Redesigning a nanobody against a RelE/ParE family toxin

The target, a type II toxin-antitoxin system toxin from the Bacteroidota/Chlorobiota group: MVKVIWTRRALNDLEEIGDYISKDSFQYARLTLSKLVDTDLLLSENPMIGRTVPELNDKSIREIIKGSYRIIYQMKNSNCVEILTVFHSSRLLNEKDF

The starting binder, a 120-residue nanobody: QVKLQQSGGGLVQPGGSLRLSCAASESISIALEWGWYRQAPGNQRELVATISLLGTTYYADSVKGRFTISRDNAKNTVYLQMNNLEPGDTAVYYCNLFAKLRGERVSDYWGQGTQVTVSS

Here is the predicted structure of the unmutated complex.
């Protein structure tokens, strides 16, 4: 089992997603957040389950797509993965996200 | 088994104050939301207050300005400070935790309830 760490940026992203959805539905916000957070169980068991990010030429950075969201993570070492950011797929990935 | 242990509550006169506490028995990996709900006899359970992952709060209109939700992440505990209590606040109060606990999927956890009675 690989250790999965949520960076401060990724936690801020979860907060923003939850706040945005909660304007319309607390229940849907909770459902969406649970799906996003539960992705860390998949990464813990198989950190290579995602694909390399097509916008980037860095093989240590990978993504999992959950619904309309992209979860960007990085292989730090054989025992550790960091979730770097989570965002809606309509948003462009940029250098500041790293 | 994960338990939410509630404490506080009781009988108070109108205008009085009470503080409710609710603690999780296990370590929380990510606390997405803590909440306080209440249910008076014959009514549906209603939302009172929530506090989000990074501390954003929400309050029902009926308690705004009188109740304050807070938490202590080190103690895995949420609080509800209730001031200027009114007879209409009489209910069983339930804490709710929406979280990922160690080794588990994100789930809802509920306390057993604490009676608050405001006697006129």
């Amino acid at each position: 089992m690989v250790k999965v760490i949520w960076t401060r940026r990724a936690l801020n992203d979860l907060e923003e997603i939850g706040d945005y959805i909660s304007k319309d539905s607390f229940q849907y916000a909770r459902l969406t957040l649970s799906k996003l957070v539960d992705t860390d169980l998949l990464l813990s068991e198989n950190p290579m389950i995602g694909r390399t990010v097509p916008e980037l030429n860095d093989k240590s950075i990978r993504e999992i797509i959950k619904g309309s969201y992209r979860i960007i993570y990085q292989m730090k070492n054989s025992n550790c993965v960091e979730i770097l950011t989570v965002f809606h797929s309509s948003r462009l990935l940029n250098e500041k996200d790293f | 088994q994960v338990k939410l242990q509630q404490s506080g509550g009781g009988l108070v006169q109108p205008g009085g104050s009470l503080r409710l506490s609710c603690a999780a028995s296990e370590s929380i990996s990510i606390a997405l939301e803590w909440g306080w709900y209440r249910q008076a006899p014959g009514n549906q359970r209603e939302l009172v207050a929530t506090i989000s992952l990074l501390g954003t709060t929400y309050y029902a209109d009926s308690v705004k300005g009188r109740f304050t939700i807070s938490r202590d992440n080190a103690k895995n505990t949420v609080y509800l400070q209730m001031n200027n209590l009114e007879p209409g606040d009489t209910a069983v109060y339930y804490c709710n935790l929406f979280a990922k606990l160690r080794g588990e999927r994100v789930s809802d956890y509920w306390g057993q309830g604490t009676q608050v009675t405001v006697s006129s």

Residues are numbered sequentially along each chain, not by an antibody scheme. The site is mostly helical, with a strand at one edge. The binder's CDR1 loop touches the target's Trp6, Arg30 and Val37, CDR2 gathers around Leu11 and Glu15, and CDR3 spans Arg30 to Asp40. All structures and binding effects here are computed, not measured, and may be mistaken. Mutations are always in the binder, and each variant is built on and compared with the best design so far.

The first variant puts leucine in place of Ile30, arginine in place of Tyr58 and glycine in place of Val106. It ranks far worse, with no reliable bound structure. In CDR1, Ile30 had rested on the target's Trp6, while CDR3's Val106 lay against Ser34, Val37 and Asp38; CDR2's Tyr58 had no stable contact. Glycine's missing side chain may cost packing, but the three effects cannot be separated.

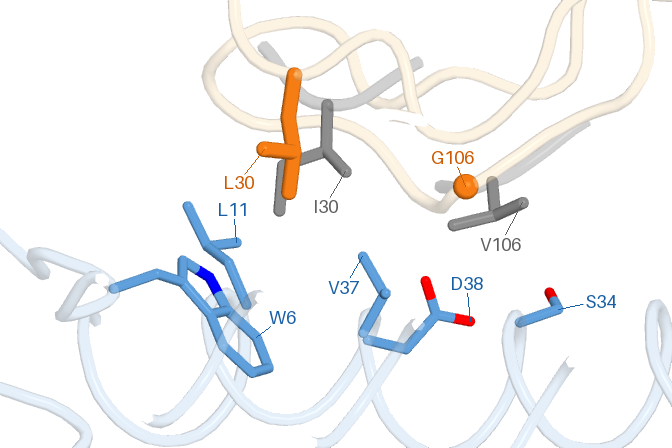
Glycine in place of Val106 and leucine in place of Ile30 near Trp6, Val37 and Asp38, with old side chains gray, new ones orange and target residues blue. Only one of the repeated predictions is pictured each time, with dashes for its possible hydrogen bonds; the text follows the consensus of the predictions, so the two can differ.

Next come valine in place of Ile30, proline in place of Leu54 and asparagine in place of Lys100. Predicted affinity is essentially unchanged. Val30 touches the target's Trp6, Leu11 and Val37, while Pro54 moves from Asn12 and Glu15 to Gly18 and Asp19. CDR2 loses its hydrogen bonds to Glu15 from positions 52, 54 and 56. Asn100 gives up a salt bridge to Asp40, which instead hydrogen-bonds to the binder's Ser29 and Gly103. Gains and losses seem to cancel.

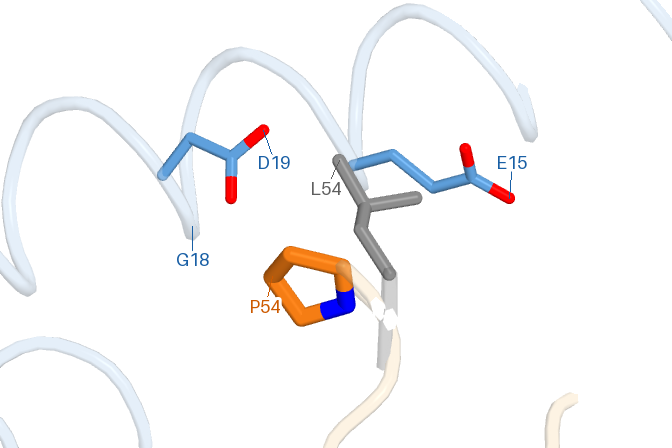
Proline in place of Leu54 near the target's Glu15, Gly18 and Asp19, with the old binder overlaid on the new pose.

With serine in place of Thr56, the design ranks about the same. Both residues carry a hydroxyl and hydrogen-bond to the target's Glu15, so threonine's methyl group appears to add little.

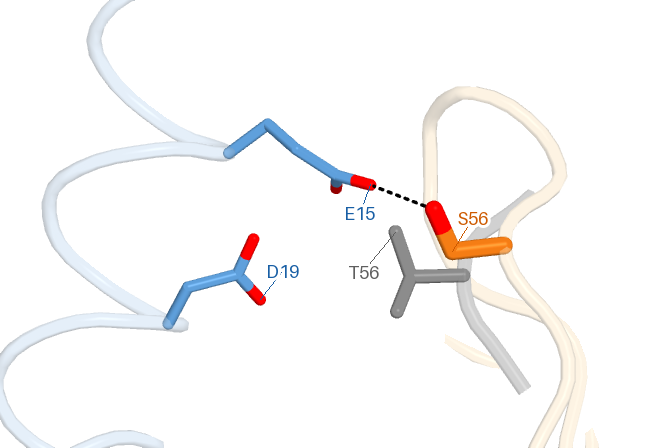
Serine in place of Thr56, with the target's Glu15 and Asp19.

Arginine in place of Phe98 sharply decreases predicted affinity. This CDR3 phenyl ring had lain against the target's Arg30, a favorable pairing of aromatic ring and cation. The replacement puts two positive charges together, and their repulsion probably outweighs a new hydrogen bond from the binder's Tyr37 to Arg30.

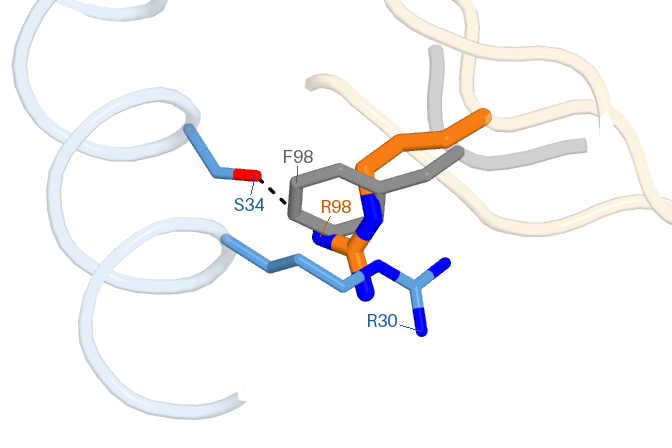
Arginine in place of Phe98, with the target's Arg30 and Ser34.

A variant with tryptophan in place of Phe98 is inferior by the score. The larger ring keeps the target's Arg30, reaches Leu33 and hydrogen-bonds to Ser34, but the binder's Glu33 loses its salt bridge to Arg30. Extra bulk may disturb the arrangement around that arginine.

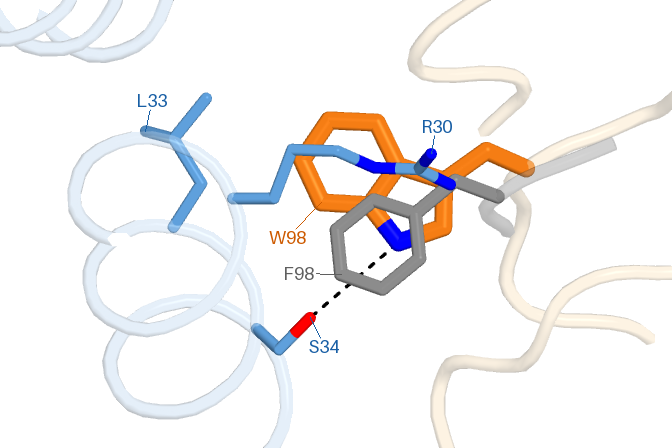
Tryptophan in place of Phe98, with the target's Arg30, Leu33 and Ser34.

Methionine in place of Tyr58, together with asparagine in place of Phe98, ranks much worse. Position 58 still makes no lasting contact. Asn98 touches the target's Arg30 but offers it no aromatic face, a plausible cost even though the binder's Lys100 gains a salt bridge to Asp38.

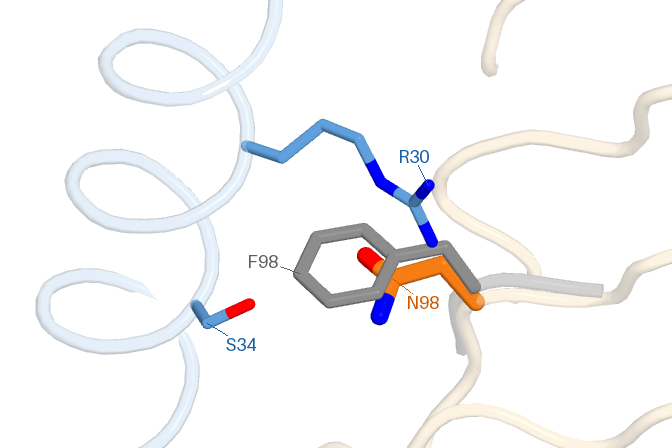
Asparagine in place of Phe98, with the target's Arg30 and Ser34.

Predicted affinity decreases with serine in place of Arg105. The long CDR3 arginine had leaned on the target's Asp38, whereas serine only grazes Asp38 and Leu41. Reach, and perhaps positive charge beside an acidic patch, seem useful here.

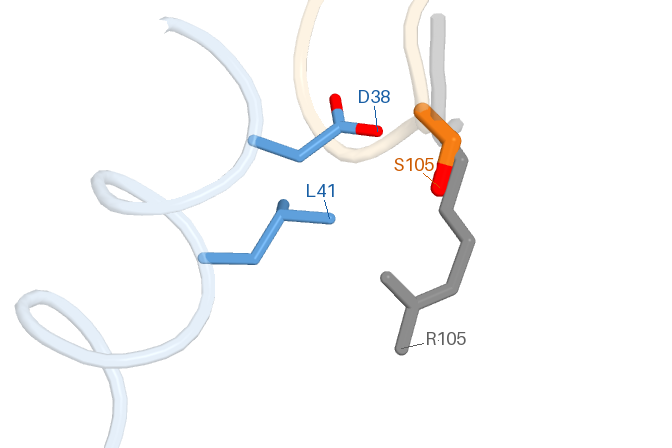
Serine in place of Arg105, with the target's Asp38 and Leu41.

Leucine in place of Thr56 leaves the score level. It trades the hydrogen bond to the target's Glu15 for contact with Asp19, suggesting that this particular bond is replaceable.

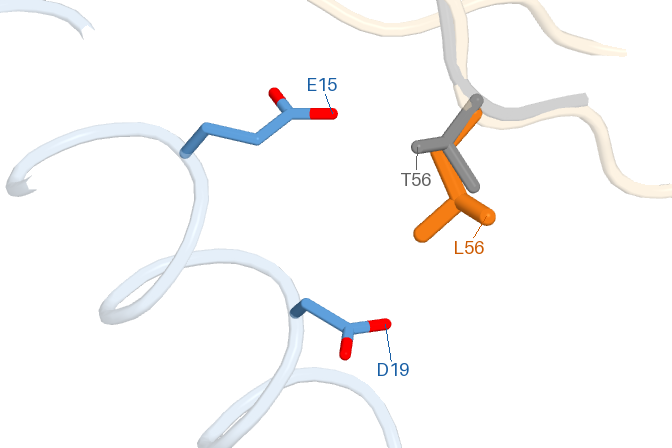
Leucine in place of Thr56, with the target's Glu15 and Asp19.

The next variant combines proline in place of Leu53, serine in place of Gly55 and isoleucine in place of Arg105. It is far inferior by the score, and no dependable pose emerges. Leu53 had covered the target's Leu11 and Leu14 and bonded to Glu15 through its backbone, while Gly55 only brushed Glu15. Proline has no amide hydrogen to donate, and isoleucine removes the charge beside Asp38, but any of the three could be responsible.

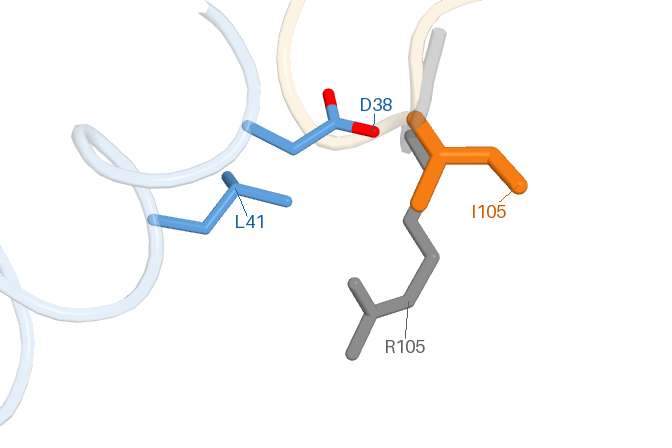
Isoleucine in place of Arg105, with the target's Asp38 and Leu41.

Isoleucine in place of Leu53 ranks worse. It retains the target's Leu11 but loses Leu14 and the backbone hydrogen bond to Glu15. The two residues are isomers, so shape is the likely cause: branching next to the backbone may suit this loop poorly.

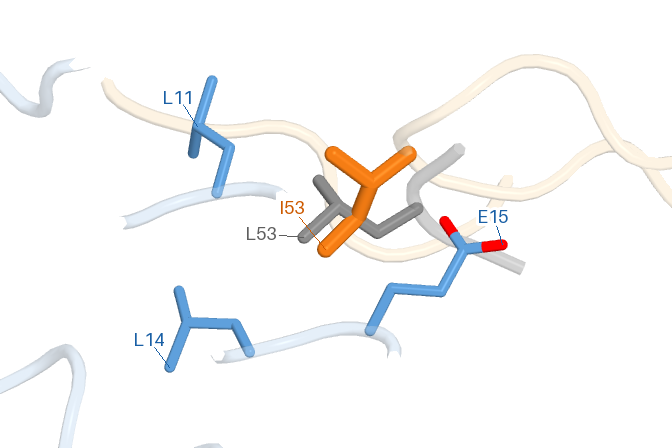
Isoleucine in place of Leu53, with the target's Leu11, Leu14 and Glu15.

With asparagine in place of Ser52 and tyrosine in place of Phe98, predicted affinity decreases steeply and the binding mode becomes uncertain. Ser52 had hydrogen-bonded to the target's Glu15, and Phe98 had met Arg30. Both replacements add polar bulk, though neither can be blamed individually.

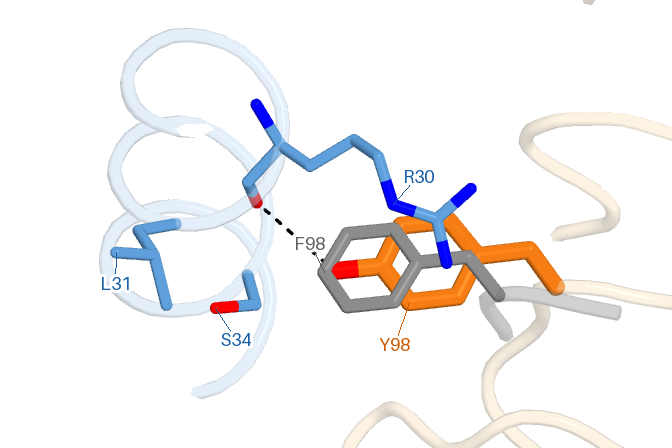
Tyrosine in place of Phe98, with the target's Arg30, Leu31 and Ser34.

Glutamine in place of Ile30 ranks far worse, again without a trustworthy pose. A polar amide replaces the hydrocarbon that met the target's Trp6. Since valine was tolerated in an earlier combination, this spot appears to favor a compact nonpolar side chain.

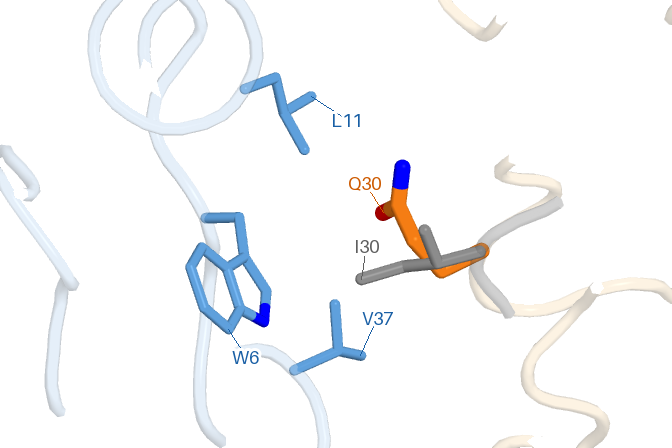
Glutamine in place of Ile30, with the target's Trp6, Leu11 and Val37.

Tyrosine in place of Ser29, with arginine in place of Ser52, is superior by the score. Ser29 had no regular partner, whereas Tyr29 hydrogen-bonds to the backbone of the target's Val4. Arg52 gives up serine's bond to Glu15 but reaches along the helix, lying on Gly18, forming a salt bridge with Asp19 and hydrogen-bonding to Ser22. The binder's Thr50 also meets Phe26, and Lys100 pairs with Asp38. Either mutation could drive the gain, and both are carried forward.

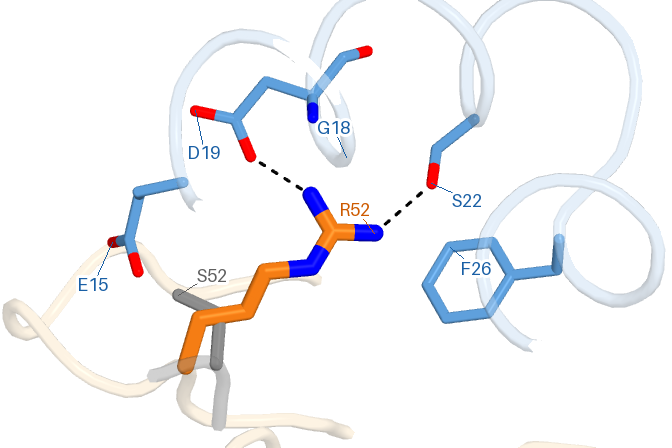
Arginine in place of Ser52, with the target's Glu15, Gly18, Asp19, Ser22 and Phe26.

Three CDR3 mutations follow: serine in place of Asn96, proline in place of Phe98 and arginine in place of Lys100. The variant ranks much worse and cannot be placed with confidence. Asn96 had hydrogen-bonded to the target's Arg30, and Lys100 had bridged Asp38 and Asp40. Arginine preserves that charge, so altering two partners of Arg30 is the likelier, though unproven, explanation.

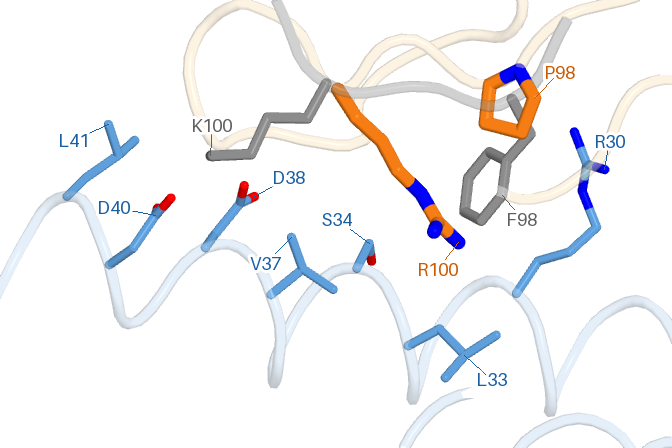
Arginine in place of Lys100 and proline in place of Phe98, overlaid on the earlier design's pose near the target's Arg30, Asp38 and Asp40.

Serine in place of Thr56 is tried again, now alongside Tyr29 and Arg52, and predicted affinity increases. Where threonine hydrogen-bonded to the target's Glu15, Ser56 lies against it, bonds to it through the backbone and adds a hydrogen bond to Asp19. The binder's Arg52 also settles against Glu15. A previously neutral mutation thus helps, perhaps because its neighbor has changed, and Ser56 is kept.

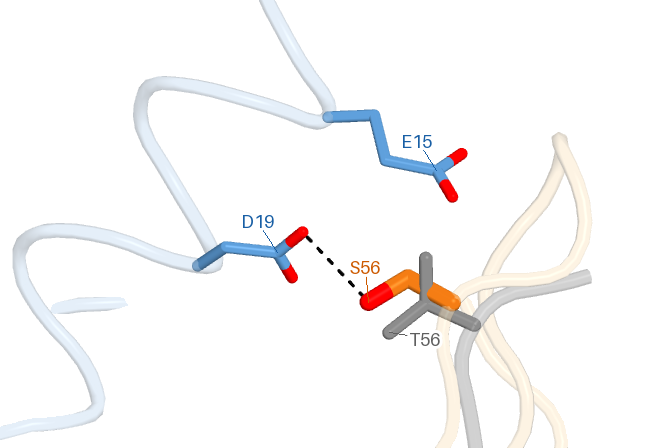
Serine in place of Thr56, shown beside the target's Glu15 and Asp19.

A variant with phenylalanine in place of Tyr29, alanine in place of Gly55 and glycine in place of Ser56 is far inferior by the score. Phe29 touches the target's Trp6 but, lacking a hydroxyl, loses the bond to Val4. Ala55 loses glycine's backbone bond to Glu15; Gly56 keeps its own but loses Asp19. The binder's Arg52 also leaves Glu15 and Gly18. The damage may be spread over both loops.

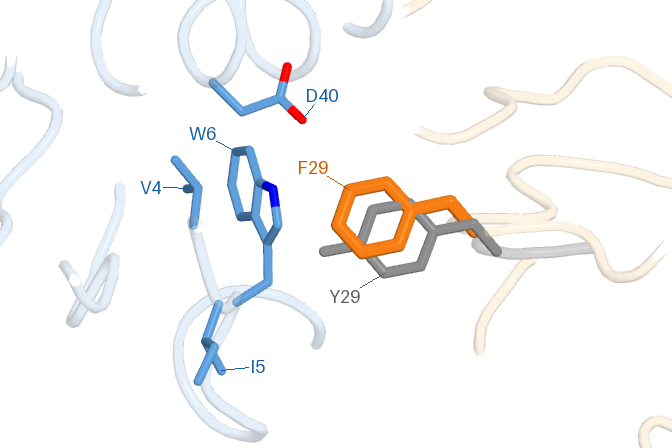
Phenylalanine in place of Tyr29, with the target's Val4, Ile5, Trp6 and Asp40.

Arginine in place of Glu104 makes no appreciable difference to predicted affinity. Either side chain only skims the target's Asp38 and Leu41, so this CDR3 position is probably too peripheral for a charge reversal to matter.

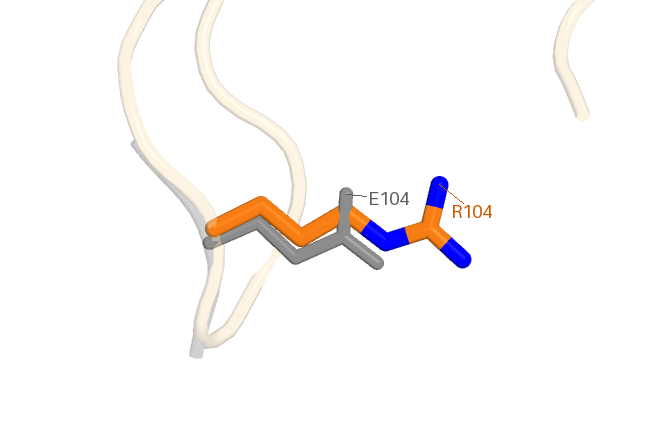
Arginine in place of Glu104, with no target residue near enough to draw.

Proline in place of Ala31, tryptophan in place of Thr50 and arginine in place of Glu104 together rank better, and all are kept. Position 31 has no stable contact before or after, and Arg104 remains peripheral. Trp50 offers the target's Phe26 a broad aromatic surface where threonine offered little. The binder's Phe98 gains Leu33 and Val106 gains packing on Asp38, while Arg52 loses packing on Gly18. Tryptophan is an appealing explanation, but proline might also help by stiffening CDR1.

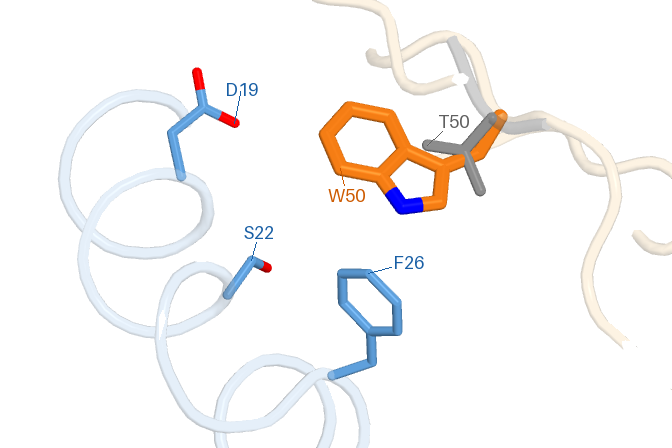
Tryptophan in place of Thr50, with the target's Asp19, Ser22 and Phe26.

This last variant is the best overall. It carries Tyr29, Pro31, Trp50, Arg52, Ser56 and Arg104, has a confidently predicted interface and ranks far better than the start.

Its sequence: QVKLQQSGGGLVQPGGSLRLSCAASESIYIPLEWGWYRQAPGNQRELVAWIRLLGSTYYADSVKGRFTISRDNAKNTVYLQMNNLEPGDTAVYYCNLFAKLRGRRVSDYWGQGTQVTVSS

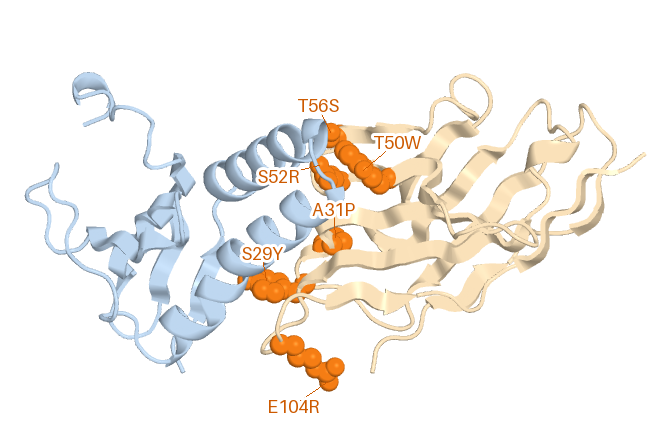
The whole final complex, with the target pale blue, the binder pale orange and side chains that differ from the start as orange spheres.

The predictions favor a binder that surrounds the target's Arg30 with phenylalanine at 98, a hydrogen bond from Asn96 and salt bridges from Glu33 and Asp108. Nonpolar contacts come from Ile30 on the target's Trp6, Leu53 on Leu11, and Leu32 and Val106 on Val37. At the target's Glu15 and Asp19, the favored arrangement is backbone hydrogen bonds from binder positions 53 to 56, with arginine at 52 and serine at 56. Long positive side chains at 100 and 105 suit the acidic patch at Asp38 and Asp40. Tyrosine at 29, reaching the target's Val4, and tryptophan at 50, joining Leu47 and Tyr58 on Phe26, are supported only in combination with other mutations.

The predictions argue against positive charge or extra bulk at binder position 98, a polar side chain at 30, isoleucine at 53 and a short side chain at 105. Every variant that replaces Phe98 or Gly55 ranks worse, although Gly55 is never changed alone.